A binder for this SH3b domain-containing protein from Bacillales faces a chemically mixed site. An exposed strand edge offers backbone hydrogen bonds, a neighbouring helix presents hydrophobic side chains, and nearby loops carry polar and charged groups that are costly to bury without a partner.

The target sequence is METTFSKKVKQWTLGLAVATFGVTTMAMPSESLVAEAASVKKYETTDALNLRTGASVKNKRILTIPKGGVVQYVSSHNGWYKVKYEGKTGYASAKYLKRVGSTMKKGSTSSIASSQYIKKTMDVEVTAYTFNHGANITASGRKLQVGYTAAPREIPFGSIVDIPSIEKQLGVKQLTVYDRGGAIKRLGTNKIRIDVAFPSYAQAIKFGRKTYKNVPVYVKR

The starting design, a 64-residue minibinder, is MERKYRVELRFYRLPADSPGPPFPLRYIIDGYFTEEELLEIVRELEERYGSPRYWQRFHFYFYD

Computed backbone of the complex, before any changes:
């Protein structure tokens, strides 16, 4: 039975036909997590440091990273970093890890929390997307939630985009970058497009597209 | 007659337990639609291709 859907889709695409045949690849860049890590953060151990199976000293040791060992950062977990070292992935205490290229004198005790972000002010064009069924995985590997955003590759995962009107509309404390998308890119020297996860397609469609000027963007180090 | 918008709708479906590619479905629908037409298209896509075994995403790129 040729359904109303088939007819309507053909009619609705008449004005601009976009052929996407033969494309069976992932539409979201969730498996391109490695590609998003192209601006890889690296840390150096300040002492011999155990790489563990979980984010606590109670977890088994995978290996011990020598002092001065360089690791690739993956994610943060309450004072522990998930890192890659010599082909192994595990958890190491952030207390003994320093960013490659940073100096210890700049890490004054009063600025430790503020060292997580560089604040920038940008113009931000916002589009919307939505999802159904709960196991929707973002490019960062996190499960998609309302208020997560897709942002250009120069904006690291964990970065925060502060747009109070959207936060209030969605009932979230902040918009956090955990996703990517092929249409999500830099639009100019100080302008980006982001895509915000809305709770329904009706709300996403009603939101449409809006541009915000002078948006605080907290770029995660 | 309701207002029409130029919209690129991108629909994606990926098995929820997929270890990676290939991903079986991508639809890109670009045209002039009212809000009600967009809602109908998305509803039909969800009904036709929806399942608890798949995650789905709907991206709406509105143009001037």

Every structure and binding effect here is computed, not measured. Each trial applies one or two swaps to the current lead, the best design so far, and is compared with it.

How does F33L/F62T change predicted affinity for the target? It probably lowers it. In the starting design, the binder's F33, on strand 2, rests against target W12. Binder F62, on strand 3, lies against target I205 and G208 and hydrogen bonds to R209 through its backbone. With both rings gone, the variant cannot be placed reliably. Lost hydrophobic contact is a plausible cause, though this trial cannot divide the blame.

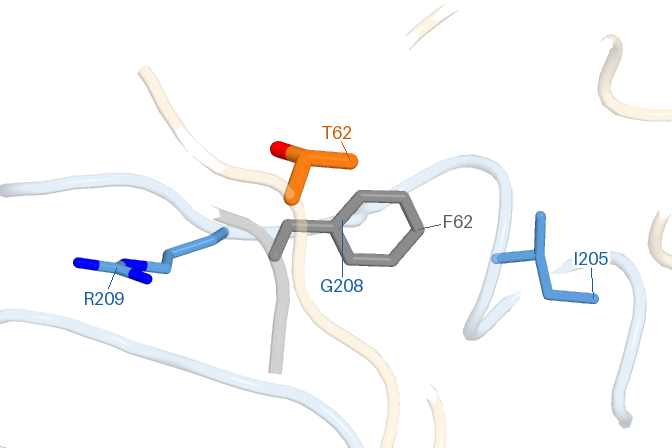
F62T is shown beside target I205, G208 and R209, with the old side chain gray, the new one orange and target residues blue. These views use one predicted model apiece and draw its polar contacts as dashes; the description keeps to bonds found in a majority of the models.

True or false: R53G strengthens predicted binding. False; it is essentially unchanged. Position 53 sits in a binder loop, and neither arginine nor glycine keeps a lasting hold on the target. The binder moves, bringing its P21 against target T138 and A139, but with no net benefit. The current lead keeps R53.

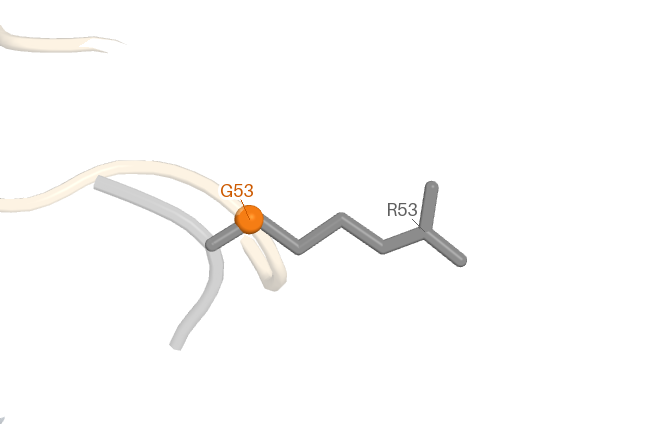
R53G is shown with no target residue near enough to draw.

Is the binder worse after F62L than the current lead is? Yes, it is predicted to bind far worse. Leucine is still hydrophobic, yet no dependable binding arrangement emerges. The backbone that bonds to target R209 is chemically unchanged, so the likely loss is the broad, flat ring lying against target I205 and G208. Glycine has no side chain, and the surface it leaves open may suit a ring better than a branched group.

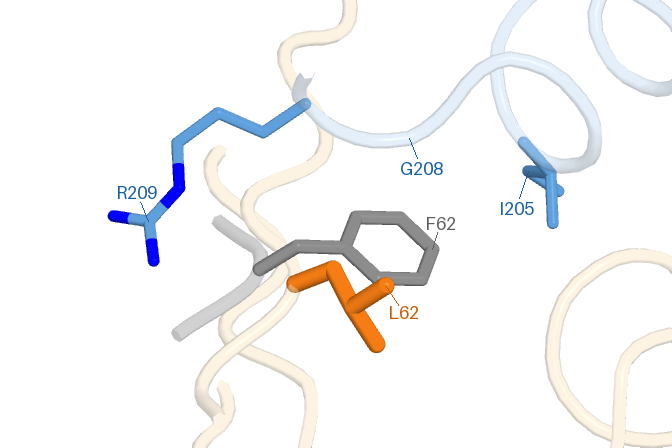
F62L is shown with target I205, G208 and R209.

Is the G20M/W55S variant predicted to be the better binder? Yes, it is predicted to be better. On binder strand 3, W55 lay against target A135 and N136. Serine stays in contact with N136 and adds hydrogen bonds to it and to the backbone of A135, as a small hydroxyl can beside a polar loop. At binder loop position 20, glycine only grazed target E31, and methionine grazes I137 as the binder repositions. The new bonds may help, but this trial cannot credit either swap alone. Both enter the current lead.

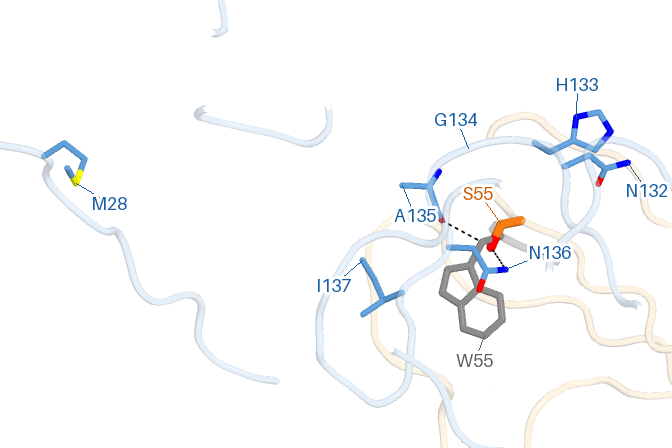
W55S is shown with the target loop from N132 to I137 and target M28.

Would the Q56M variant be expected to bind less well than the current lead? Yes, much weaker binding is predicted. Binder Q56, on strand 3, pairs backbone to backbone with target N132, forms a further hydrogen bond to it, and lies against N132 and H133. Methionine has similar reach but no amide, and the model finds no convincing fit for it. This polar spot seems to need a side chain that can hydrogen bond.

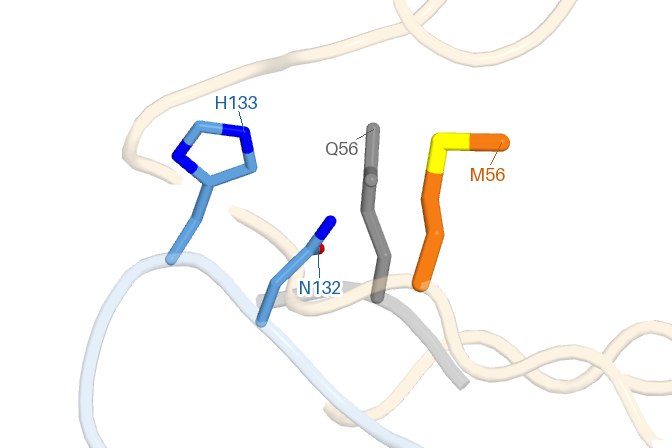
Q56M, laid onto the earlier design's pose, is shown with target N132 and H133.

How does V42L/S55F change predicted affinity? It probably lowers it sharply. On binder helix 1, V42 touches target Y201, and leucine reaches I205 as well. Phenylalanine at binder position 55 covers target G134, A135 and N136 but gives up serine's hydrogen bonds. The binder shifts, and its F58 meets target N132, while its E44 and Y61 leave target F5 and T127, respectively. The added bulk may push the partners out of alignment, though either swap could be responsible.

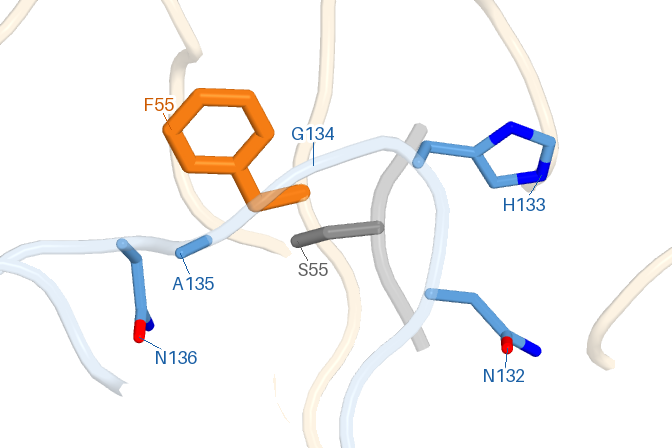
S55F is shown against the target loop from N132 to N136.

True or false: Y54E strengthens predicted binding. False; it gets much weaker. Binder Y54, on strand 3, only brushes target H133, yet the glutamate variant has no trustworthy placement. So faint a contact does not explain the loss. The ring may instead support the binder's own fold beside its binding strand.

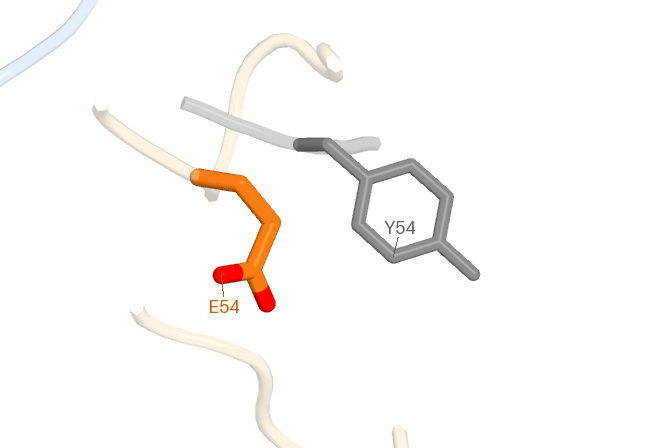
Y54E is shown with no target residue within drawing range.

Is the binder worse after E46F than the current lead is? Yes, it is predicted to bind far worse. From helix 1, binder E46 hydrogen bonds to target N132 and Y201 and also leans on Y201, linking the target's loop and helix. Phenylalanine is bulkier and cannot accept those bonds, which probably explains why the modelled complex becomes uncertain.

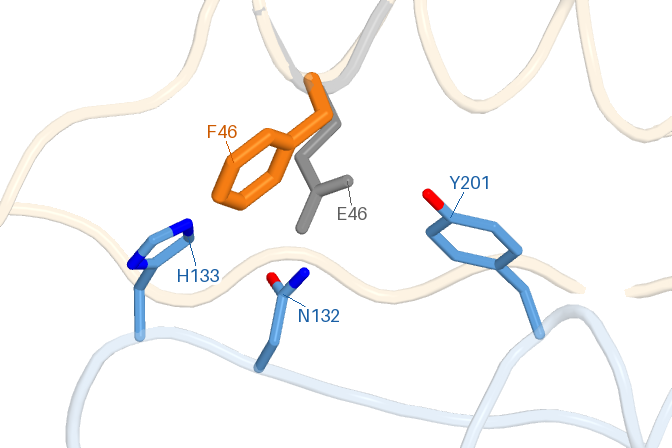
E46F, laid onto the earlier design's pose, is shown with target N132, H133 and Y201.

Is the V42A variant predicted to be the better binder? Yes, it is predicted to be better. Alanine touches target Y201 just as valine did, and the binder settles a little differently. A smaller side chain, and one that favors helices, may let helix 1 sit more comfortably against the tyrosine. That reading fits the poor showing of the variant with leucine here, although it also carried S55F. V42A joins the current lead.

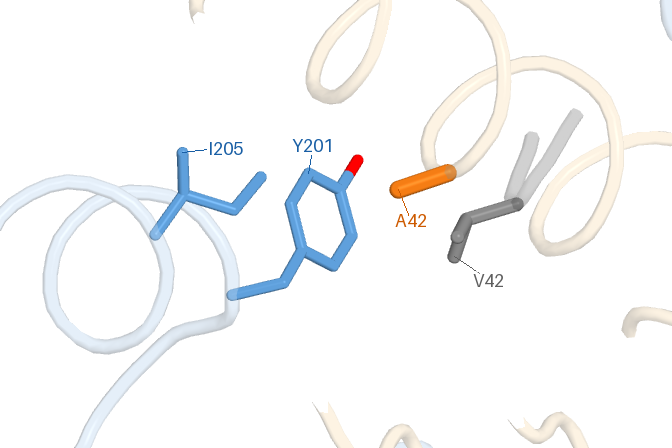
V42A is shown with target Y201 and I205.

Would the L14M variant be expected to bind less well than the current lead? No, comparable binding is predicted. On binder strand 1, both residues merely skim target N136. As the binder moves, its S55 gains close contact with N136 and its E46 loses a hydrogen bond to target H133. Exchanging similar hydrophobic groups at the rim appears to matter little, and L14 stays.

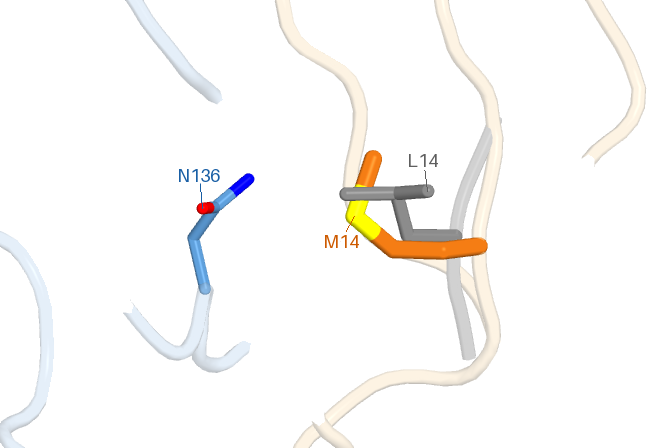
L14M is shown near target N136, with the old binder laid onto the new pose.

How does L38K change predicted affinity? It probably lowers it greatly. Binder L38, on helix 1, nestles against target I205, a pairing of two hydrocarbon side chains. With lysine, the model cannot settle on a bound position. The likely reason is that a positive charge now sits against a hydrophobic patch that cannot make up for the water it loses.

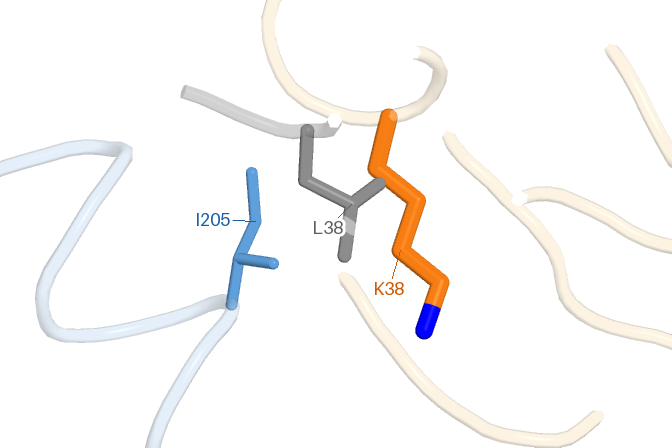
L38K is shown with target I205.

True or false: P24A/I28T strengthens predicted binding. False; it gets weaker. Binder loop residue P24 grazed target L16, and alanine keeps no regular contact. On strand 2, binder I28 has no persistent partner in the current lead, while threonine skims target V18, A19 and T20. The binder shifts, and its S55 presses on target N136 but stops hydrogen bonding to it, while its E46 loses the bond to target H133. Either swap might act indirectly, by loosening the loop or the binder's core.

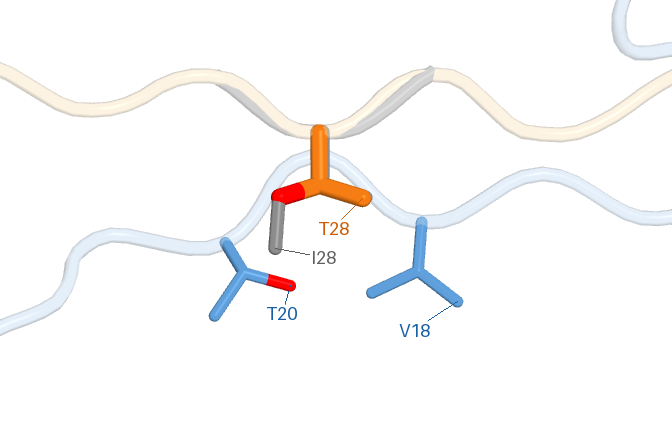
I28T is shown near target V18 and T20, with the old binder laid onto the new pose.

Is the binder worse after Y27E/R57E than the current lead is? Yes, it is predicted to bind far worse. Position 27, on binder strand 2, stays clear of the target with either residue. Binder R57, on strand 3, lies against target Y129 and N136, hydrogen bonds to N136 and the backbone of I137, and forms a salt bridge with D179. Glutamate keeps only the N136 contacts and would repel D179. The binder also moves, separating its S55 from the backbone of target A135 and its Y61 from target T127. Charge reversal is the likelier cause, but Y27E could contribute.

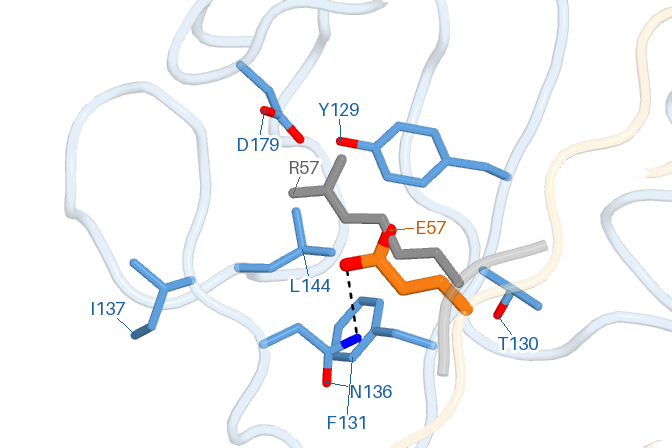
R57E is shown among target residues including Y129, N136, I137 and D179.

Is the M20G variant predicted to be the better binder? No, it is predicted to be worse. This swap restores the starting glycine, and neither residue has a consistent target partner here. Even so, the binder shifts: its E46 and Q56 lose their hold on target H133, and its S55 loses the hydrogen bond to target N136. Methionine therefore seems to help indirectly, perhaps by restraining a loop that glycine leaves flexible, so W55S may not account for all of the earlier gain. M20 stays.

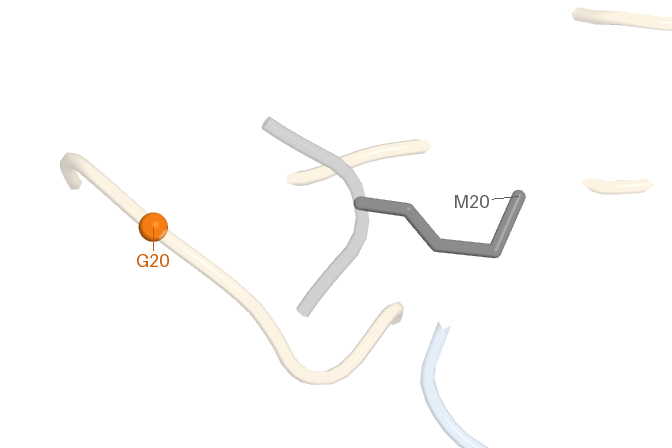
M20G is shown with the old binder laid onto the new pose and no target residue close enough to draw.

Would the F62Y variant be expected to bind less well than the current lead? Yes, far weaker binding is predicted. Tyrosine keeps the ring that meets target I205 and G208 and adds only a hydroxyl, yet the variant finds no reliable seat. The hydroxyl may lack room or a bonding partner. Together with the leucine and threonine variants, this suggests a snug site suited to a wholly nonpolar ring.

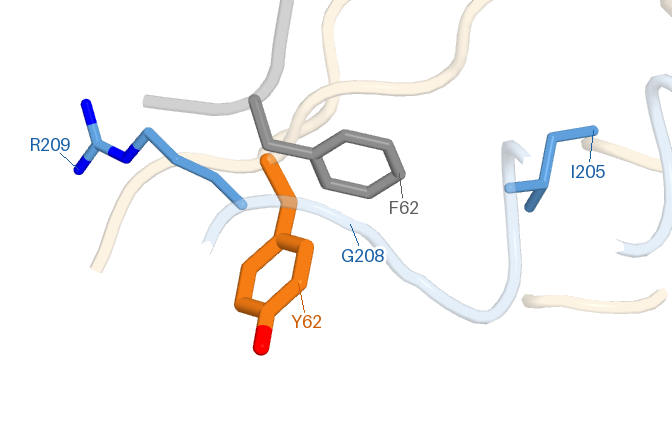
F62Y, laid onto the earlier design's pose, is shown with target I205, G208 and R209.

How does R10T change predicted affinity? It probably lowers it substantially. Binder R10, on strand 1, makes only glancing contact with target A183, but threonine leaves the binder's placement in doubt. The contacts do not account for this; the arginine's length or charge may matter within the binder itself.

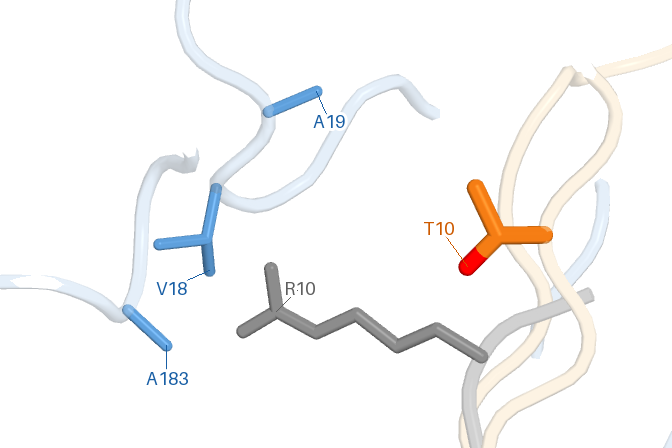
R10T, laid onto the earlier design's pose, is shown with target V18, A19 and A183.

The best design overall carries G20M/V42A/W55S. It is predicted to bind far better than the starting design, with a confidently modelled interface.

Its sequence is MERKYRVELRFYRLPADSPMPPFPLRYIIDGYFTEEELLEIARELEERYGSPRYSQRFHFYFYD

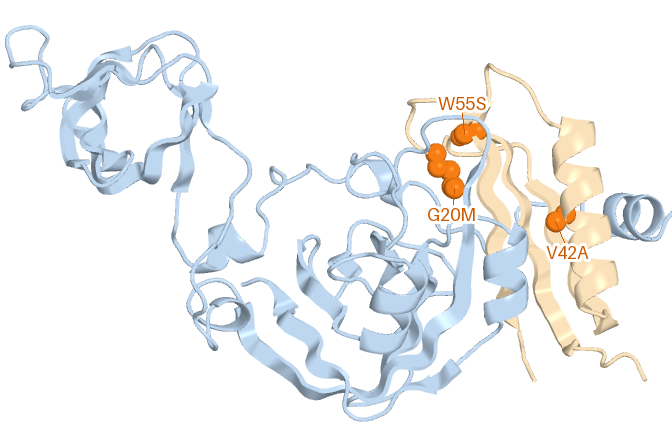
The whole final complex is shown with the target pale blue, the binder pale orange and the side chains that differ from the start as orange spheres.

For this target, the predictions favor a binder strand whose backbone, at Q56, F58 and F60, pairs with target N132, T130 and A128. At the polar end, they favor an amide at binder position 56, an arginine at 57 facing target D179, and a hydrogen bond acceptor such as E46 between target N132 and Y201. Serine at 55 fits the target's A135 and N136, though its benefit was never isolated.

At the hydrophobic end, the predictions favor phenylalanine at binder position 62 over target I205 and G208, leucine at 38 against I205, and a small alanine at 42 against Y201. Binder L39 and F60 also cover this helix, but neither was varied.

The predictions argue against charge beside target I205, nonpolar replacements at binder positions 46 and 56, even close substitutes for F62, and probably an acid facing target D179. They also favor keeping binder R10, M20 and Y54, which appear to matter despite having little or no contact with the target.